# Tuning a nanobody against a Clp protease adaptor

The target is the ATP-dependent Clp protease adaptor protein from Planctomycetota.

Target sequence: MPSIGVSVTPELETDTETRLAPLFHVVLVDDQEHTYEYVVEMVSKVFRKSSEVSFRHAVEVDGTGRTILQTCALEVAELKRDQVKSYGGDWRLGSVTSMHAELERAE

Starting nanobody, numbered sequentially rather than by an antibody scheme: QVQLVESGGGSVQAGGSLRLSCAASGVLDGLLMLGWFRQAPGKQREFVAAIIIFRGITYYADSVKGRFTITRDNAKNTMYLQMDSLKPEDTAVYYCNAFLYGRGGPSPSYWGQGTQVTVSS

Here is the predicted structure of the unmutated complex.
């Protein structure tokens, strides 16, 4: 019988959605293998952000070790994380690996 | 809580020079970056130059490297952009920007009102 409550709903009716899917942050993690130019390019293309916003993400990840690129439903967050991990290396440094992104449940 | 005031814009012939100033006031705790961005009509605002405070280095867009120089006078909380060898493509509204660390959330960014730079052929 406990499983019955799971099917529903609750009328937790939220301002966002009444669905039961929580939101996730797509978090870019700093490393020593990628330039500012790489981060701006990748963030602009993968997350459709302006160069201005993308540069601020680059500064934030460099200064704090991480930056939240997007907050969205799990399936979209997984797609975005996978796009970051498949973007490719940074030819400016001879790096062949993509940057790393992680998912973090939003409260 | 942070106020930025740009000055020094104007009109100049191609090949000329201008010096922009940005005076910062207010609470600047947690400052990550001071920078210049620009926006031409019908285009998105784009990065021009920045001082990365915590690294003590400067960064320039490829389109302005070698022509523009960003500096800071910490005693006056003023940032400058020296623009030399100006081209018509540099015509835009130039904005000063301060980017501060945000506790637990998105880091706040503050903008000046902008100053017009016009470069004639």
């Amino acid at each position: 019988m406990p499983s019955i409550g799971v099917s529903v709903t609750p009328e937790l009716e939220t301002d966002t959605e009444t669905r039961l899917a929580p939101l996730f942050h797509v978090v870019l993690v700093d490393d020593q293998e990628h330039t500012y130019e790489y981060v701006v390019e990748m963030v602009s293309k993968v997350f459709r952000k302006s160069s201005e916003v993308s540069f601020r993400h680059a500064v934030e990840v460099d200064g704090t070790g991480r930056t939240i690129l997007q907050t969205c439903a799990l399936e979209v967050a997984e797609l975005k994380r996978d796009q970051v991990k498949s973007y490719g290396g940074d030819w400016r440094l001879g790096s062949v690996t993509s940057m790393h992104a992680e998912l973090e449940r939003a409260e | 809580q942070v106020q930025l005031v740009e000055s020094g814009g104007g009109s100049v012939q191609a090949g000329g020079s201008l010096r922009l100033s940005c005076a910062a006031s207010g609470v600047l705790d947690g400052l990550l970056m001071l920078g210049w961005f620009r926006q031409a009509p019908g285009k998105q605002r784009e990065f021009v130059a920045a001082i990365i405070i915590f690294r003590g280095i400067t960064y320039y867009a490829d389109s302005v490297k070698g022509r523009f120089t960003i500096t800071r006078d910490n005693a006056k909380n003023t940032m400058y952009l020296q623009m030399d060898s100006l081209k018509p493509e540099d015509t835009a509204v130039y904005y000063c920007n301060a980017f501060l660390y945000g506790r637990g959330g998105p880091s706040p960014s503050y903008w000046g009102q902008g100053t017009q730079v016009t470069v004639s052929s």

Every structure and binding change described here is a computer prediction, not an experimental observation.

## CDR2 and its neighboring loops

The first step makes two CDR2 changes, I52L and F54K, and is computed to be about neutral. One trades a branched side chain for its isomer, and the other an aromatic ring for a positive charge. Neither design can be placed reliably on the target, and the starting sequence remains the reference, the design to beat.

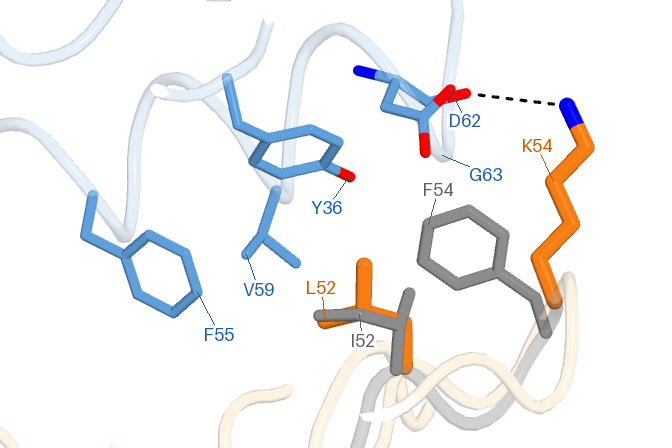
I52L and F54K near target Y36, F55, V59, D62 and G63, with old side chains gray, new ones orange and target residues blue. In every panel, a dashed line is a polar contact in that particular model; the text goes by what most predictions agree on, which may be fewer bonds.

R55S with Y59E, also in CDR2, is computed to be unfavorable. The loop loses a positive charge and a ring while gaining an acid, but with the binding position still uncertain, no contact explains the result.

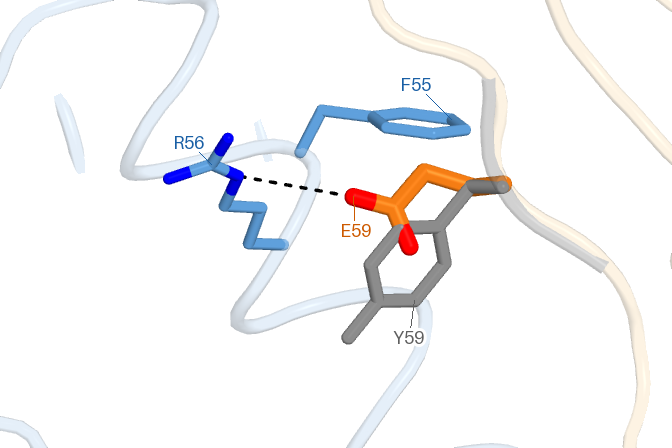
Y59E near target F55 and R56, with the old binder overlaid on the new pose.

Next come A50P and I52F, predicted to be unfavorable. Proline restricts the backbone and phenylalanine adds bulk, either of which might disturb CDR2, though there is no dependable complex to check.

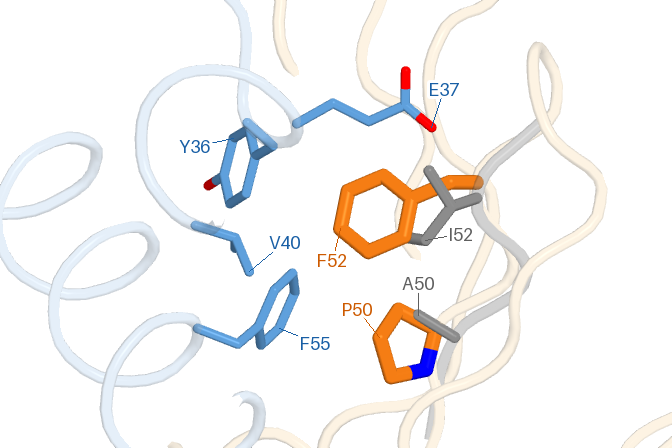
A50P and I52F near target Y36, E37, V40 and F55, with the old binder overlaid on the new pose.

Pairing A50Y in CDR2 with F99E in CDR3 gives an unfavorable prediction. A tiny side chain becomes large and a hydrophobic one becomes charged, and the nanobody still finds no clear site.

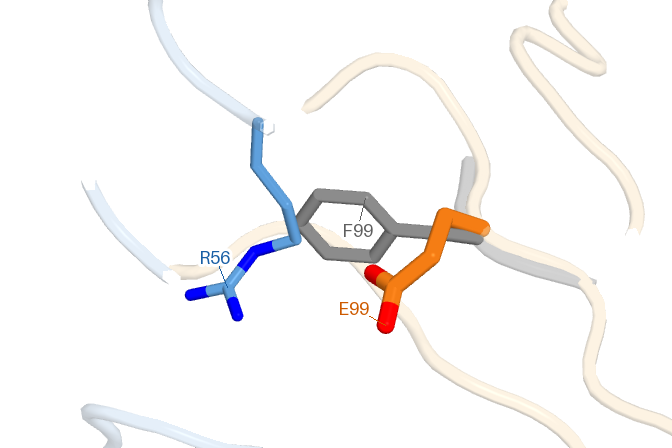
F99E near target R56, with the old binder overlaid on the new pose.

F54V and N97Q are computed to be unfavorable together. Shrinking the CDR2 residue and lengthening the amide at the base of CDR3 leaves the docking unresolved.

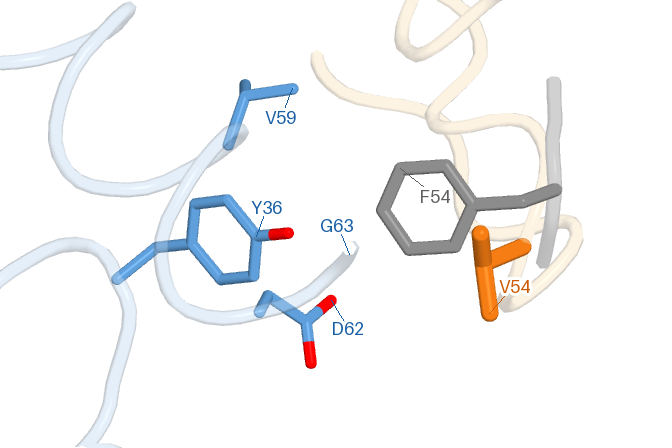
F54V near target Y36, V59, D62 and G63.

For I52V in CDR2 with Y101F in CDR3, the calculation comes out unfavorable. These changes remove only a methyl and a hydroxyl, and no trustworthy contacts show why that matters.

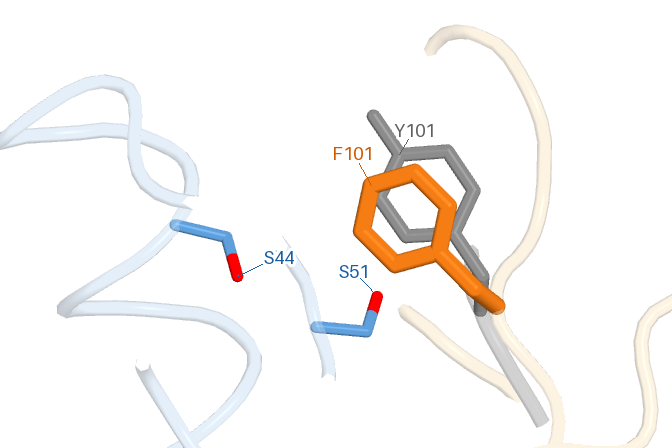
Y101F near target S44 and S51, with the old binder overlaid on the new pose.

I53M in CDR2 plus S107G in CDR3 is predicted to be unfavorable. Both add flexibility, one in the side chain and one in the backbone, and no definite binding mode emerges.

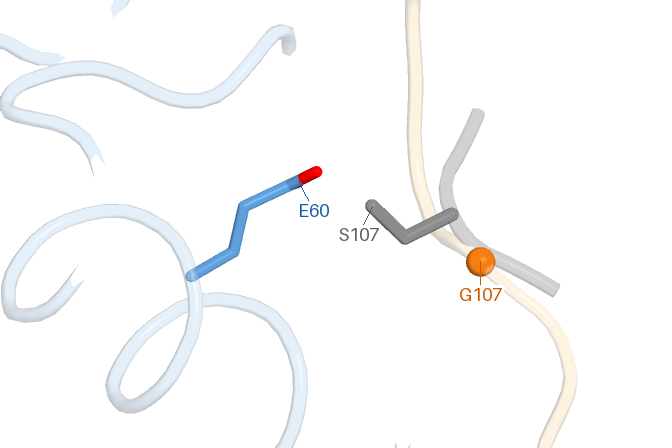
S107G near target E60.

The computed effect of L32S in CDR1 with G105I in CDR3 is unfavorable. One loop gives up a hydrophobic side chain and the other gains one, but the placement stays in doubt. The starting sequence is still the reference.

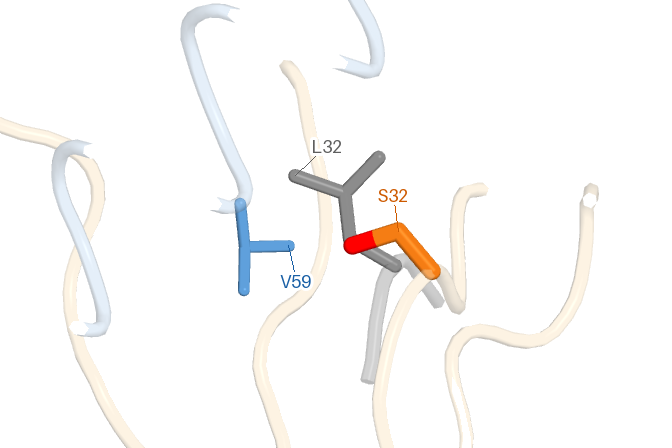
L32S near target V59.

Combining F99L and S107A, both in CDR3, is computed to be strongly favorable. The nanobody now has a well-defined position on the target. Its L99 rests against target V59, while A107 lies against target E60 and hydrogen-bonds to it through the backbone.

Leucine plausibly fits beside the valine better than a rigid ring does, and a backbone hydrogen bond has no need of serine's hydroxyl. The earlier F99E and S107G variants carried other changes too, so the credit cannot be divided. This pair is carried into the new reference.

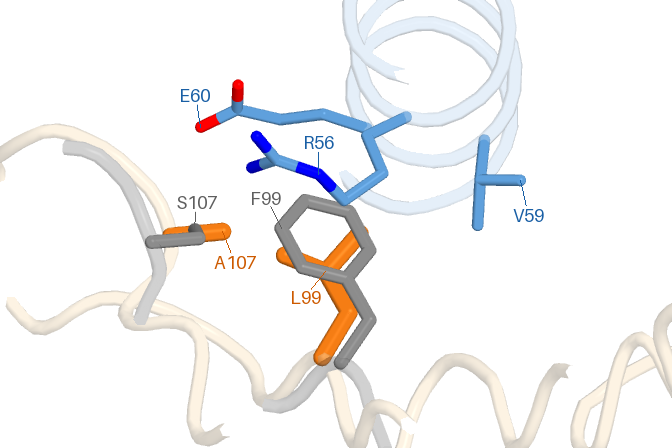
F99L and S107A near target R56, V59 and E60.

## Along the target's helical face

R55Y in CDR2 with Y101T in CDR3 is predicted to be strongly unfavorable. In the reference, the nanobody's R55 forms a salt bridge with target D62, and its Y101 leans on target G63 and T64. Tyrosine cannot supply arginine's charge, and threonine has much less reach than a ring. Either loss could explain why the variant no longer docks convincingly.

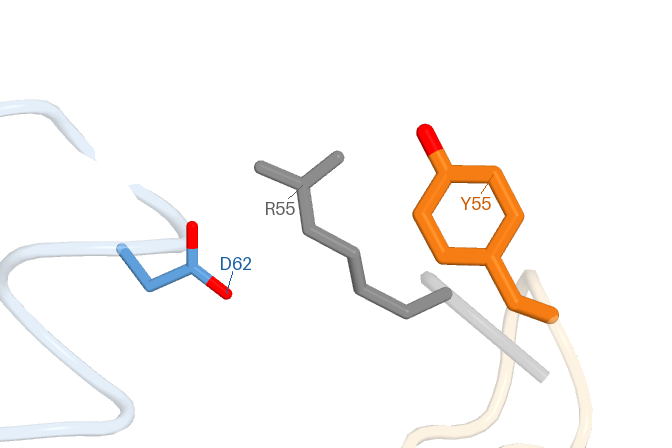
R55Y near target D62, with the variant overlaid on the earlier design's pose.

The CDR2 pair A50S and Y59R is computed to be very unfavorable. A50 sits snugly against target F55, whereas the more polar serine only grazes it. Y59 touches both Y36 and F55 on the target, but arginine keeps only F55.

Other contacts shuffle as well. The nanobody's L99 picks up target R56, for example, while framework residues F37 and Q44 lose target R56 and S50. The likely lesson is that this aromatic patch prefers a small nonpolar neighbor and a ring.

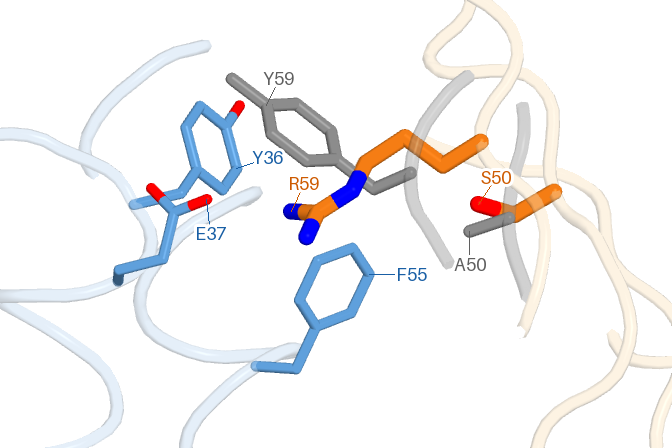
A50S and Y59R near target Y36, E37 and F55.

I57E in CDR2 and P108I in CDR3 together earn a favorable prediction. Neither position makes a lasting contact with the target, before or after. Nearby, however, the nanobody's S109 gains a hydrogen bond to target R56, while its L32 loses contact with target G63. Removing the proline may let CDR3 adjust, though the contacts cannot show which change is responsible. Both join the reference.

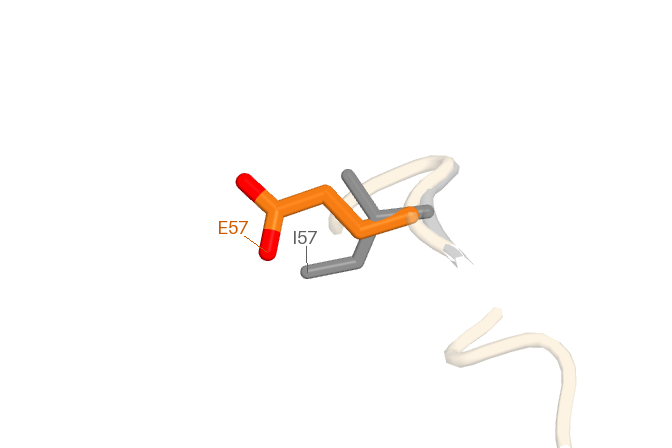
I57E, with no target residue close enough to be drawn.

## CDR3 and the edges of the site

Y101F with S109T, both in CDR3, is computed to be strongly unfavorable. Phenylalanine keeps tyrosine's contact with target T64. Threonine still touches target R56 but lacks serine's hydrogen bond, and the nanobody's framework W111 loses its contact with that arginine too. The damage thus appears to center on target R56, perhaps because threonine's extra methyl crowds it, although Y101F may contribute.

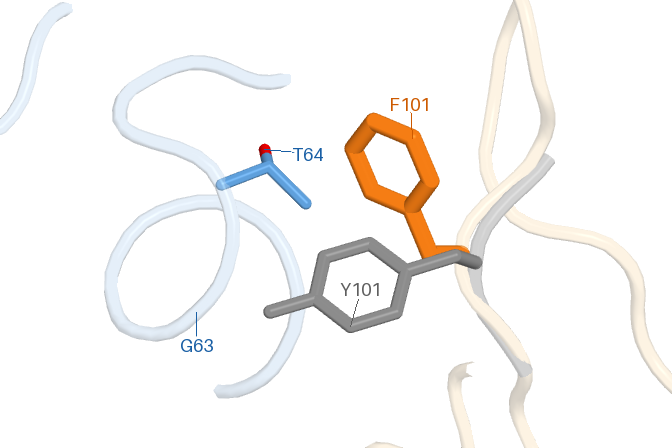
Y101F near target G63 and T64.

Changing two CDR3 neighbors, P106R and A107H, is predicted to be highly unfavorable. In the reference, P106 brushes target E60 and I68, and A107 holds the backbone hydrogen bond to E60. The variant has no reliable placement. Arginine near a glutamate looks attractive on paper, but two bulky side chains and the loss of a rigid proline may keep the loop from lying close.

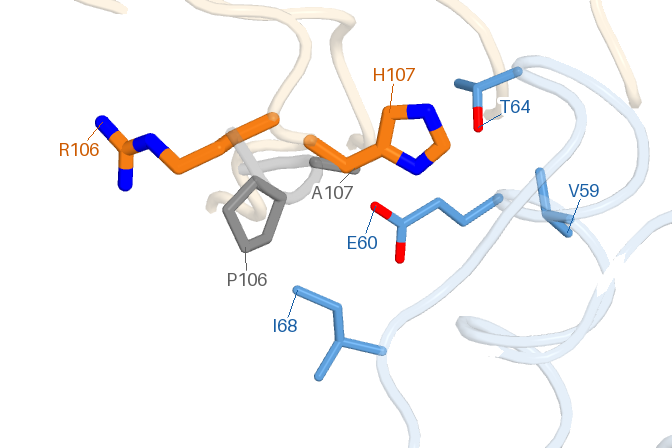
P106R and A107H near target V59, E60, T64 and I68, with the variant overlaid on the earlier design's pose.

With Y59H in CDR2 and Y101D in CDR3, the computed effect is favorable. Histidine preserves tyrosine's contacts with target Y36 and F55, which arginine did not fully manage, suggesting that a flat ring suits position 59. Aspartate only skims target T64, so a ring at 101 seems dispensable. These contacts do not explain the gain itself, but both changes enter the reference.

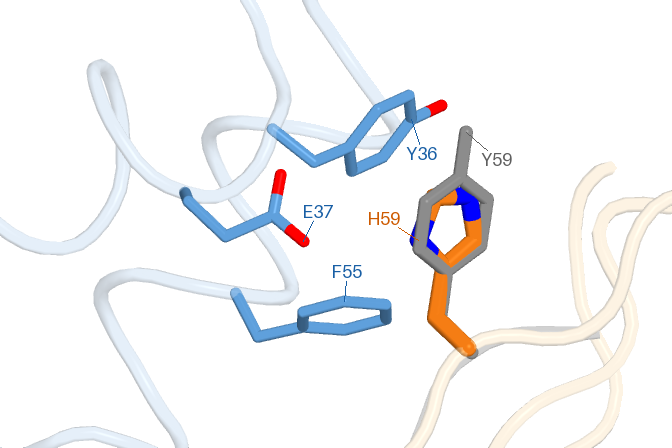
Y59H near target Y36, E37 and F55.

## Around the target's D62

R55N in CDR2 combined with G105P in CDR3 is computed to be strongly unfavorable. Asparagine is too short and lacks the charge to reproduce the salt bridge with target D62. G105 only lightly touches target E60, but proline may forbid a backbone shape that glycine allows. The predicted complex becomes uncertain, and either change could be the cause.

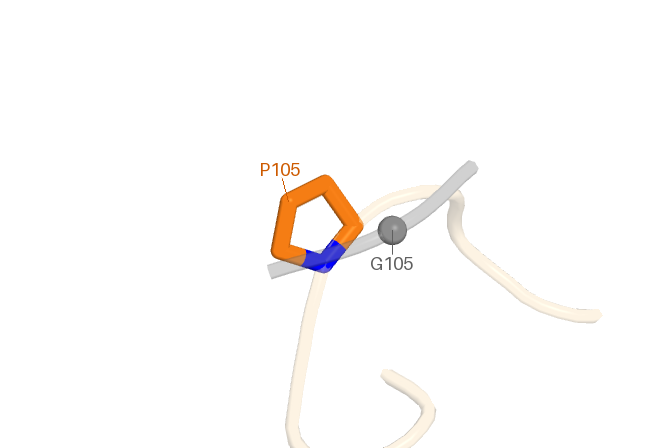
G105P in the variant overlaid on the earlier design's pose, with no target residue close enough to be drawn.

The prediction for L32T in CDR1 with F54R in CDR2 is very unfavorable. L32 makes light contacts with target V59, E60, G63 and T64, and threonine holds none of them. F54 lies across target D62 and G63, while arginine merely grazes D62 despite its opposite charge.

The nanobody's M33 also loses target V59, and its I52 loses target F55 and V59. Two salt bridges appear elsewhere, from nanobody D62 to target R92 and from nanobody K65 to target E37. They apparently cannot make up for the lost hydrophobic contact.

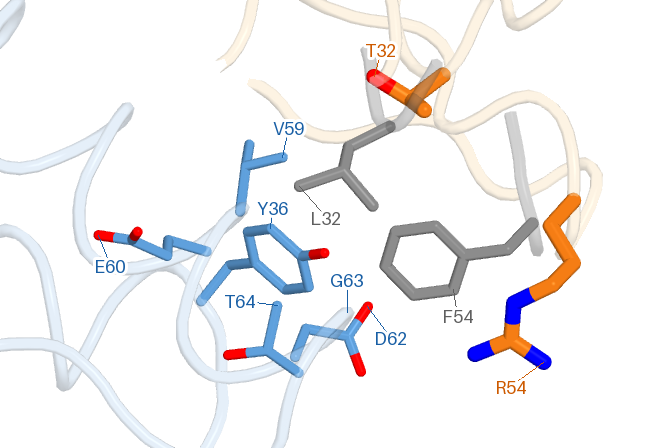
L32T and F54R near target Y36, V59, E60, D62, G63 and T64.

F54Y and R55S, side by side in CDR2, are computed to be strongly unfavorable. The nanobody adopts a different pose, with the ring at 54 moving from target D62 and G63 to target F55 and R56. Serine makes no stable contact in place of arginine's salt bridge. Losing that anchor could explain the shift, as could the added hydroxyl at 54.

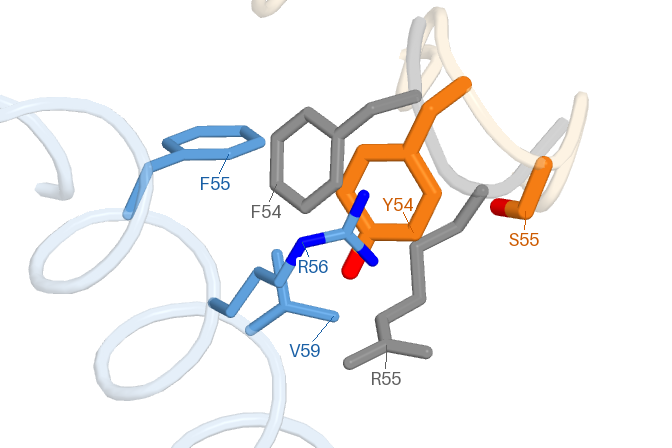
F54Y and R55S near target F55, R56 and V59, with the old binder overlaid on the new pose.

Another CDR2 pair, I52F and R55T, comes out strongly unfavorable in the calculation. I52 nestles among target Y36, F55 and V59, where phenylalanine may be too large, and threonine cannot form the salt bridge with target D62. The variant cannot be positioned with any certainty, and the reference stands.

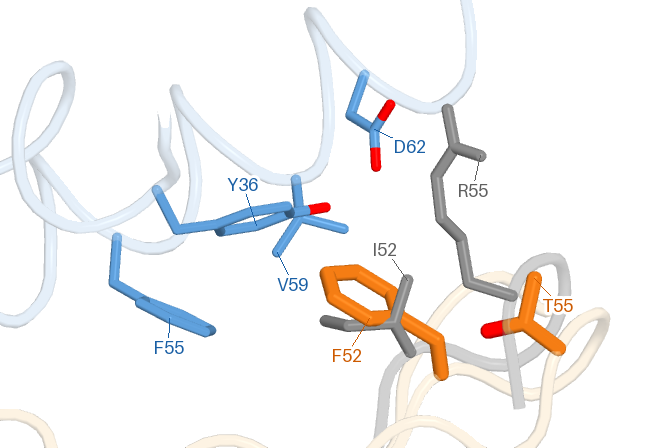
I52F and R55T near target Y36, F55, V59 and D62, with the variant overlaid on the earlier design's pose.

## What this target asks of a binder

The best design carries I57E, Y59H, F99L, Y101D, S107A and P108I. It is computed to be far more favorable than the start, and its modelled interface is well defined.

Final nanobody: QVQLVESGGGSVQAGGSLRLSCAASGVLDGLLMLGWFRQAPGKQREFVAAIIIFRGETHYADSVKGRFTITRDNAKNTMYLQMDSLKPEDTAVYYCNALLDGRGGPAISYWGQGTQVTVSS

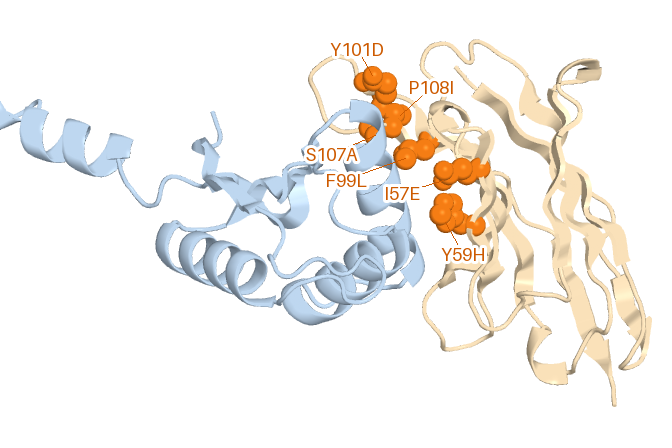
The final complex, with the target pale blue, the binder pale orange and side chains that differ from the start as orange spheres.

The predictions favor covering the target's hydrophobic patch of Y36, F55 and V59 with side chains of well-matched size. On the nanobody, that means methionine at 33, a small alanine at 50, aliphatic residues at 52 and 99, and a ring such as histidine at 59. Framework F47 adds contact with target F55 and a backbone hydrogen bond to target S51.

Around that patch, the modelled interface matches the target's charged residues. Target D62 pairs with nanobody R55, with F54 lying alongside. Target E52 forms a salt bridge with framework R45 and touches framework F37 and W111. Target E60 meets the backbone at a compact A107, and target R56 takes a hydrogen bond from S109 while contacting L99 and W111.

The predictions discourage replacing the nanobody's R55, since every variant that did so fared worse. They also argue against bulk at 50, 52, 106 and 107, threonine at 109, and trading hydrophobic contact for peripheral salt bridges. Because all changes came in pairs, these single-position preferences remain inferences.